Engineer: The target is an antitoxin Xre/MbcA/ParS-like toxin-binding domain-containing protein from Alteromonadaceae.

Target sequence: MTNEIDTSTALKLGINILNKWKCTNTQIATILGFCDDTFQNFYGDAKCPTLTTEQLERLSYIVNIHAALNTRFSNSENVYGFMSMENRNEFFNGRTPLSVIYEESSSIHSLRAVCRRIEGMSDR

Starting minibinder: MDLERLERLAERLAARAASEDPDSFDDDDVDDDDAEFLYRVFSESPLGSGSAEMEAYWRIEDALSDGPYARIMRRGRRLREARR

Folding the sequences together gives this model.
């Protein structure tokens, strides 16, 4: 419970990133591991839900993906749009990074794999 | 955007990566004009979803691996900033 303030900030950041990736509320809930649309109360509410360890891990992957893209592109259209660009790289195999995250039933394994692939691209 | 230039670079870099250790990649393998060009196209310019430019991006990124790609993009960035 000592991290409740950090959790609220991280959750708002993750939801904002997903919105800028043009995810629907249903996609956001699926990706972050929420059962329904109750996460919408976090946009402006002071009350932050208690997140499971898995939900926190999923959130960290979203934030880390964004951070990696932000180091690679100076154009914000590329930073946020990359997740919706079809990719013929062997890992993505013609899919968009977002579709790999979502279409794999939002498996934490798929989210982690996309995060690691994109982090492997980053420079500092 | 010079798609033909991108595709030739991707082919050249892929051929070189197949025959050499990516960590031994020499700065001379990508000259300053090409480094500046790659930074302009891949970082500064909007990439289109499903475009040939995006496909070339992935081919070049795969061919160079993380270290050489990052070094080339940093060099290209410096050259672009010097022009501002």
């Amino acid at each position: 419970m000592t991290n409740e303030i950090d959790t609220s900030t991280a959750l708002k950041l993750g939801i904002n990133i997903l919105n800028k990736w043009k995810c629907t509320n249903t996609q956001i809930a699926t990706i972050l591991g929420f059962c329904d649309d109750t996460f919408q109360n976090f946009y402006g509410d002071a009350k932050c839900p208690t997140l499971t360890t898995e939900q926190l891990e999923r959130l960290s992957y979203i934030v880390n993906i964004h951070a990696a893209l932000n180091t690679r592109f100076s154009n914000s259209e590329n930073v946020y749009g990359f997740m919706s660009m079809e990719n013929r790289n062997e890992f993505f195999n013609g899919r968009t990074p977002l579709s790999v995250i979502y279409e794999e039933s939002s498996s934490i394994h798929s989210l982690r794999a996309v995060c690691r692939r994109i982090e492997g691209m980053s420079d500092r | 955007m010079d798609l033909e230039r991108l595709e030739r670079l991707a082919e050249r870099l892929a051929a070189r990566a197949a025959s050499e250790d990516p960590d031994s990649f020499d700065d001379d393998d990508v000259d300053d004009d090409d480094a500046e060009f790659l930074y302009r196209v891949f970082s500064e310019s909007p990439l289109g979803s499903g475009s040939a430019e995006m496909e070339a991006y992935w081919r070049i990124e795969d061919a160079l691996s993380d270290g050489p790609y990052a070094r080339i993009m940093r060099r290209g960035r410096r050259l672009r900033e010097a022009r501002r």

Analyst: Every structure and outcome discussed here comes from computed predictions, not from measurement.

Engineer: Round one changes the binder's glutamate 44 to proline in helix 2 and arginine 74 to methionine in helix 4. What happens?

Analyst: The starting design has no reliable placement on the target, so neither residue has contacts to cite. The pair is expected to reduce affinity. The variant's placement is also uncertain, leaving the loss unexplained.

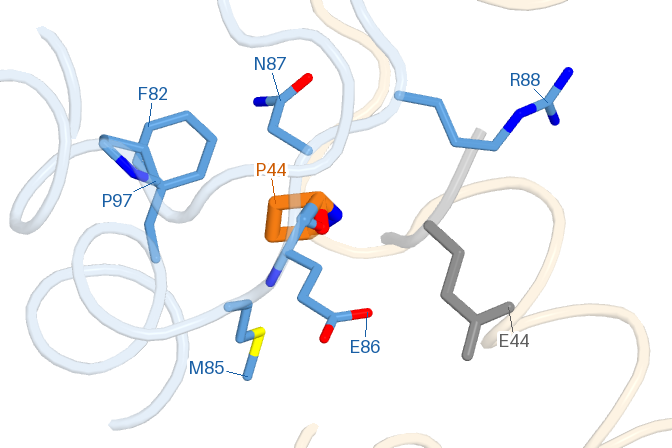
Glutamate 44 to proline, with the old binder overlaid on the new pose, shows the old side chain in gray, the new in orange, and target residues including Phe82 and Met85 in blue. In every panel, a dashed line is a polar contact in that particular model; the discussion ignores those that don't recur across predictions.

Engineer: Back on the starting design, what about alanine 70 to arginine in helix 4?

Analyst: Alanine has no dependable contacts. This replacement is expected to enhance affinity, giving the best design so far. Arginine lies near target Arg72, where like charges should repel, so the contacts don't explain the gain.

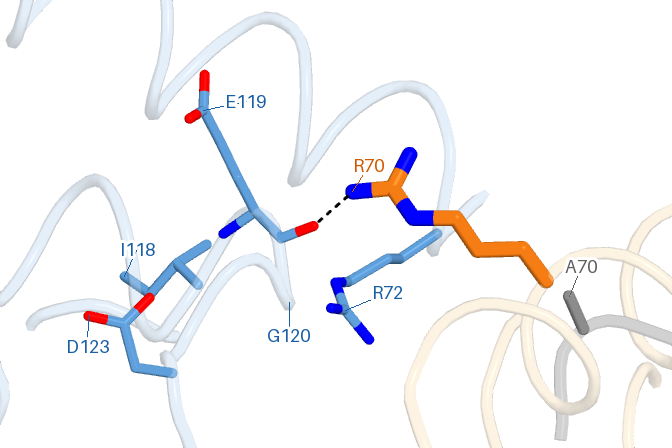
Alanine 70 to arginine is shown with target Arg72, Glu119 and Asp123.

Engineer: Keeping Arg70, how does methionine 54 to glutamine fare in helix 3?

Analyst: Methionine rests against target Phe82, Met85 and Asn87. Reduced affinity is expected, so methionine stays. The binder loses its clear placement, perhaps because this version depends on methionine's packing.

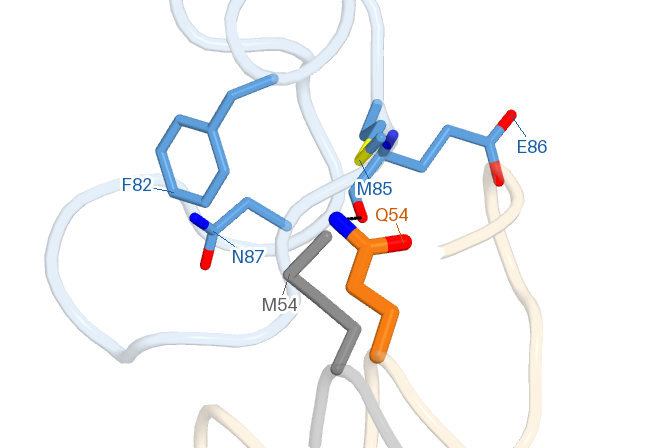
Methionine 54 to glutamine appears beside target Phe82, Met85 and Asn87.

Engineer: And methionine 54 to leucine, against those same target residues?

Analyst: That is expected to enhance affinity and is carried forward. Leucine keeps methionine's partners, although binder Tyr57 loses contact with target Phe82. Its less flexible side chain may cost less to hold in place.

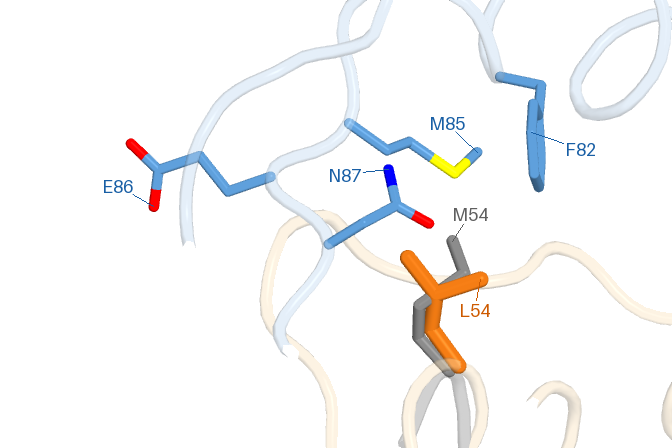
Methionine 54 to leucine is drawn with target Phe82, Met85 and Asn87.

Engineer: Round five combines leucine 54 to lysine with glutamate 61 to aspartate, both in helix 3. What follows?

Analyst: Leucine covers the target's Phe82 and Met85 patch, and glutamate forms a salt bridge with target Arg72. Together the replacements are expected to reduce affinity greatly. No reliable pose emerges. A charge on that nonpolar patch or aspartate's shorter reach could be responsible.

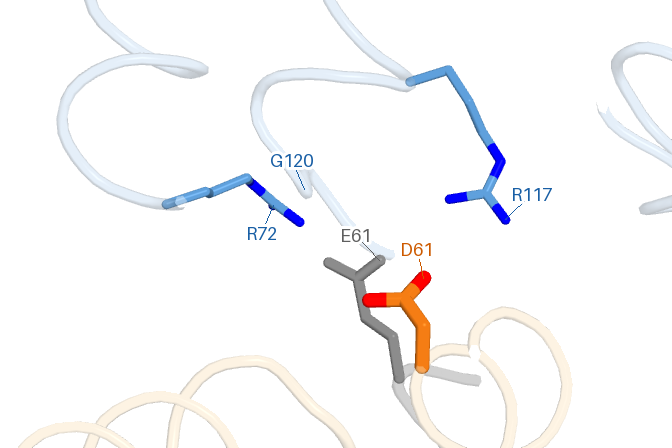
Glutamate 61 to aspartate is overlaid on the earlier design's pose near target Arg72, Arg117 and Gly120.

Engineer: What does arginine 70 to lysine do?

Analyst: Arginine only grazes target Thr71 and Arg72. A large reduction in affinity is expected, and the binder's placement becomes uncertain. Positive charge alone seems insufficient here, but such light contacts don't explain the size of the loss.

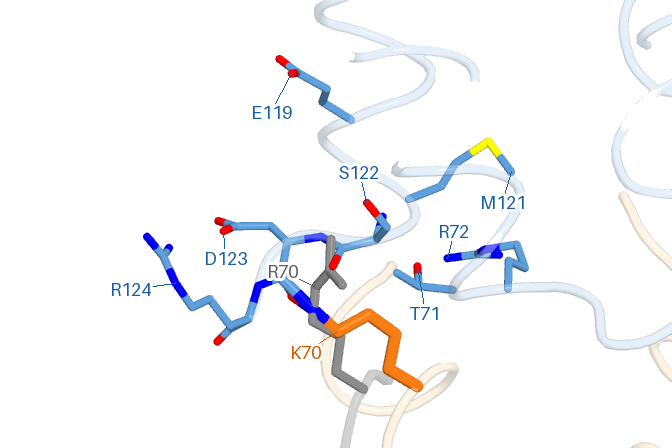
Arginine 70 to lysine appears with target Thr71, Arg72 and Asp123.

Engineer: How about glutamate 44 to lysine?

Analyst: Glutamate's backbone hydrogen bonds to target Asn75. Predicted affinity is essentially unchanged, so Glu44 stays. Lysine keeps the bond, which probably explains why reversing the charge is tolerated. Binder Tyr57 and Trp58 gain packing against target Phe82 and Asn87 respectively, and binder Asp62 gains a hydrogen bond to target Asn89, without net benefit.

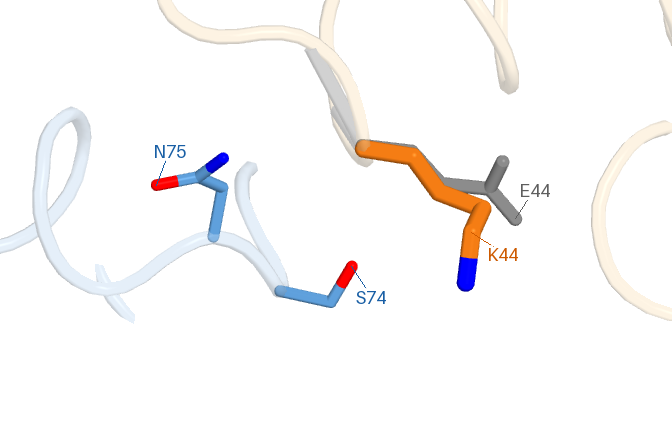
Glutamate 44 to lysine is shown beside target Ser74 and Asn75.

Engineer: Round eight takes tryptophan 58 to serine in helix 3. What is predicted?

Analyst: Tryptophan nestles against target Phe82, Asn89, Phe92 and Arg117 and hydrogen bonds to Asn87. The replacement is expected to reduce affinity sharply. The binder has no settled position, probably because serine is too small to span that surface.

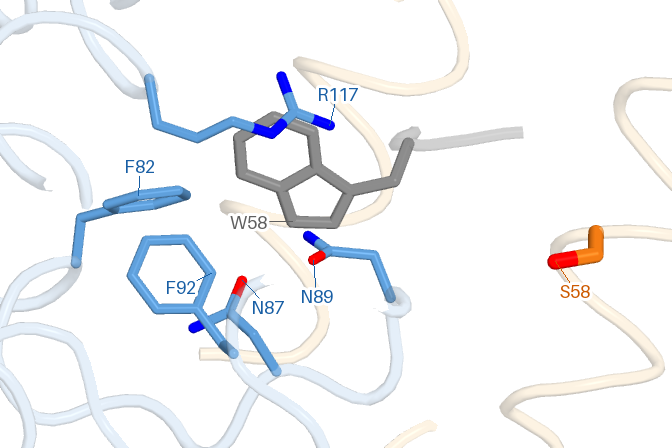
Tryptophan 58 to serine is overlaid on the earlier design's pose among target Phe82, Asn87 and Phe92.

Engineer: And glutamate 44 to tyrosine?

Analyst: Glutamate's contact is still the backbone bond to target Asn75. Tyrosine is expected to reduce affinity, and the pose becomes unreliable. Since it could make the same backbone bond, as lysine does, the contacts offer no clear reason.

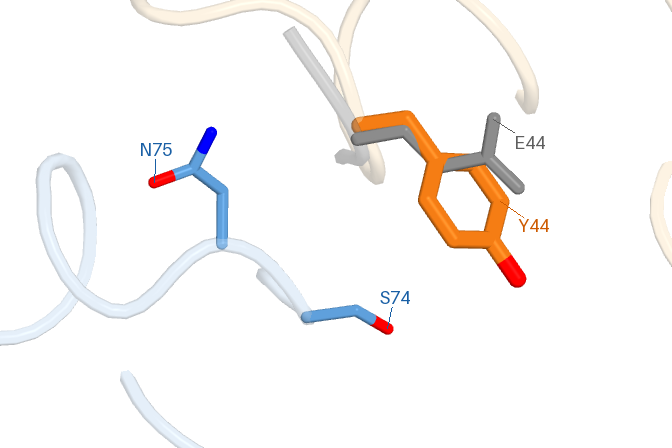
Glutamate 44 to tyrosine is drawn with target Ser74 and Asn75.

Engineer: What comes of glutamate 61 to phenylalanine?

Analyst: Glutamate pairs with the charge of target Arg72. This replacement is expected to enhance affinity greatly, making it the best design so far. The ring lies against target Arg72 and Gly120, and binder Tyr57 regains target Phe82. Arginine's flat head and hydrocarbon stem can both accommodate a ring, and covering them may be worth more than a salt bridge that competes with water.

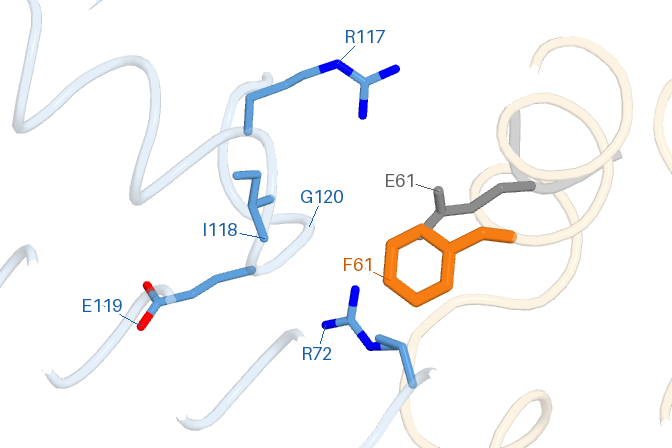
Glutamate 61 to phenylalanine appears with target Arg72 and Gly120.

Engineer: With Leu54, Phe61 and Arg70 in place, what about leucine 54 to alanine?

Analyst: Leucine touches target Phe82, Met85 and Asn87. Expected affinity falls steeply, and no dependable pose remains. Alanine's methyl group probably cannot reach those partners.

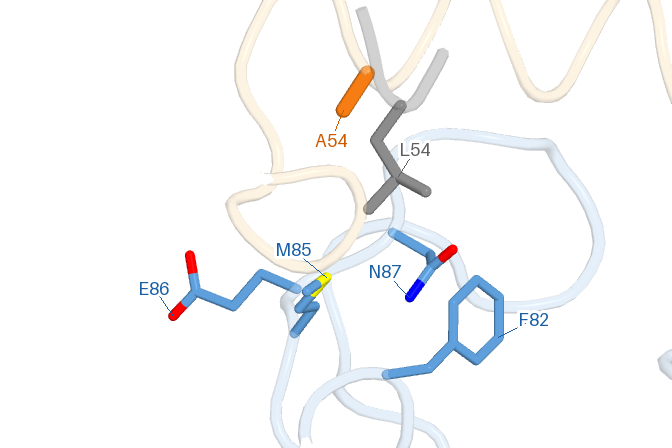
Leucine 54 to alanine is overlaid on the earlier design's pose beside target Phe82, Met85 and Asn87.

Engineer: Round twelve changes leucine 47 to lysine, in the loop between helices 2 and 3. How does it fare?

Analyst: Leucine sits against target Phe73, Asn78 and Met85, with its backbone hydrogen bonded to Asn78. Lysine is expected to reduce affinity greatly. Placement becomes uncertain, plausibly because burying a charge between phenylalanine and methionine is costly.

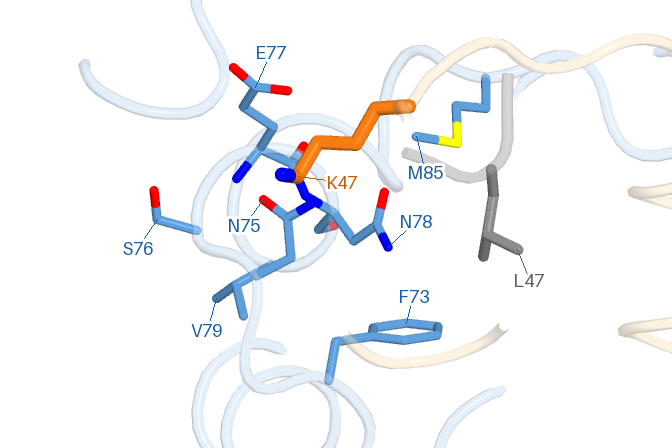
Leucine 47 to lysine is overlaid on the earlier design's pose near target Phe73, Asn78 and Met85.

Engineer: What about leucine 54 to asparagine with aspartate 62 to phenylalanine, also in helix 3?

Analyst: Leucine meets target Phe82, Met85 and Asn87, while aspartate makes a salt bridge to target Arg117. Much lower affinity is expected, with no trustworthy pose. Lost packing, the lost charge pair or both could account for it.

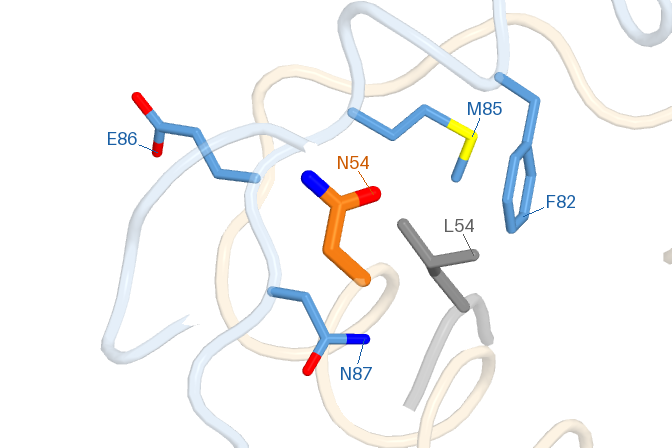
Leucine 54 to asparagine is shown with target Phe82, Met85 and Asn87.

Engineer: How does tryptophan 58 to leucine compare with the best design so far?

Analyst: Tryptophan now touches target Phe82, Asn89, Phe92, Arg117 and Ile118 and hydrogen bonds to Asn87. The replacement is expected to reduce affinity sharply. Leucine retains only target Asn89 and Phe92, while binder Pro46 picks up target Glu77. Hydrophobicity alone apparently cannot stand in for the broad ring and its hydrogen bond.

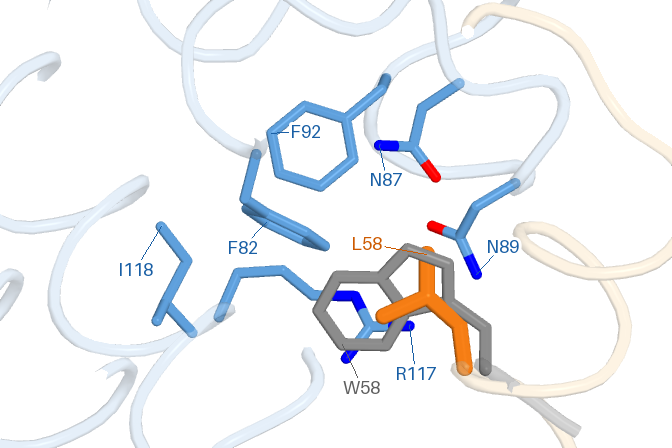
Tryptophan 58 to leucine appears among target Phe82, Asn89 and Phe92.

Engineer: And tryptophan 58 to threonine?

Analyst: Starting from those same tryptophan contacts, a large drop in affinity is predicted. The binder cannot be placed reliably, and the small branched side chain probably leaves most of the site empty.

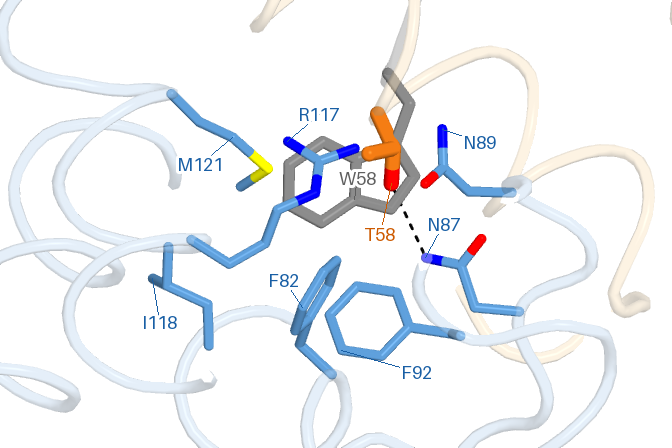
Tryptophan 58 to threonine is drawn with target Phe82, Phe92 and Ile118.

Engineer: Round sixteen pairs proline 46 to glutamine, in the loop, with phenylalanine 61 to aspartate. What happens?

Analyst: Proline brushes target Asn75, Glu77 and Asn78, and phenylalanine covers target Arg72 and Gly120. The pair is expected to reduce affinity greatly. Glutamine leans on target Glu77, and aspartate forms a salt bridge with target Arg72. That fits a preference for a ring at binder position 61, though losing proline's rigidity may also matter.

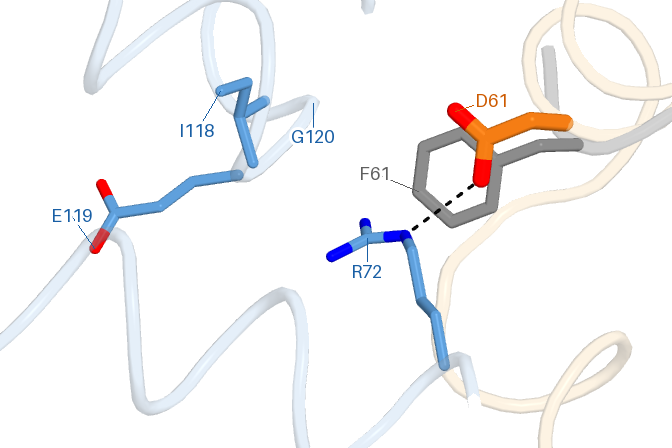
Phenylalanine 61 to aspartate is shown near target Arg72 and Gly120.

Engineer: What does tryptophan 58 to arginine give?

Analyst: Tryptophan occupies the site lined by target Phe82, Phe92 and Arg117. Affinity is expected to be much reduced. The binder adopts a different pose, with arginine against target Thr9. The original site may disfavor a positive charge so near target Arg117.

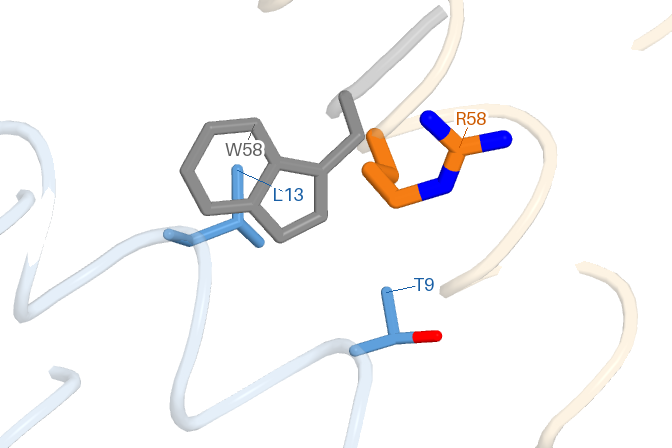
Tryptophan 58 to arginine appears by target Thr9 and Leu13, with the old binder overlaid on the new pose.

Engineer: What about phenylalanine 42 to leucine in helix 2, together with leucine 54 to glutamine?

Analyst: Phenylalanine's backbone hydrogen bonds to target Asn78, and leucine contacts target Phe82, Met85 and Asn87. The combination is expected to enhance affinity and is kept. Binder Leu42 only skims target Phe73 and Asn78, while binder Gln54 touches target Asn87 and hydrogen bonds to the backbone of target Glu86. Binder Tyr39 gains a hydrogen bond to target Ser74, binder Ser43 gains one to target Arg72's backbone, and binder Leu47 reaches target Phe82.

Glutamine alone lowers predicted affinity in round three, so context seems to matter. It may reach a backbone partner that shorter asparagine cannot, but neither replacement can be credited separately.

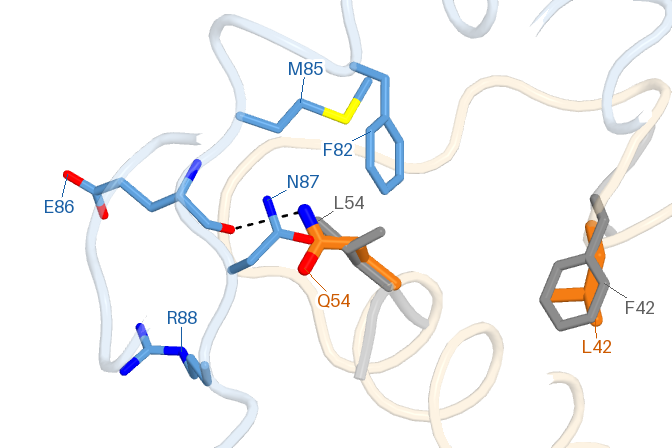
Leucine 54 to glutamine and phenylalanine 42 to leucine are shown with target Phe82, Glu86 and Asn87.

Engineer: Which design is best overall?

Analyst: That one, with predicted affinity far above the start. Its net replacements are phenylalanine 42 to leucine, methionine 54 to glutamine, glutamate 61 to phenylalanine and alanine 70 to arginine.

Final sequence: MDLERLERLAERLAARAASEDPDSFDDDDVDDDDAEFLYRVLSESPLGSGSAEQEAYWRIFDALSDGPYRRIMRRGRRLREARR

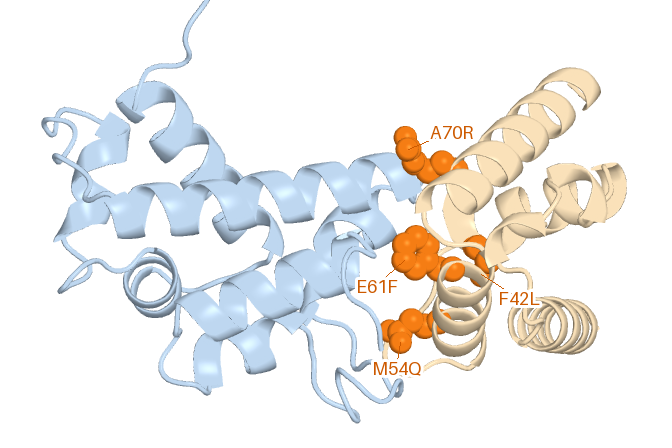
The final complex shows the target in pale blue and the binder in pale orange, with side chains that differ from the start as orange spheres.

Engineer: What does this target want from a binder?

Analyst: The predictions favor a hydrophobic center: tryptophan at binder position 58 against target Phe82 and Phe92, leucine at 47 against target Phe73 and Met85, and phenylalanine at 61 over target Arg72. Binder position 54 suits leucine for packing, or glutamine for hydrogen bonding when Leu42 and Phe61 are present. At 70, arginine is preferred to alanine or lysine, for unclear reasons.

Around that center, binder residues 43 to 45 hydrogen bond to target Ser74, Asn75 and Asn78. Binder Glu55, Asp62 and Asp66 pair with target Arg88, Arg117 and Arg72 respectively, though no round isolates their value.

The predictions argue against smaller or charged side chains at binder position 58, lysine at 47, acids at 61, alanine at 54 and tyrosine at 44. Lysine or asparagine at 54 and proline at 44 are also suspect, but appear only in paired replacements.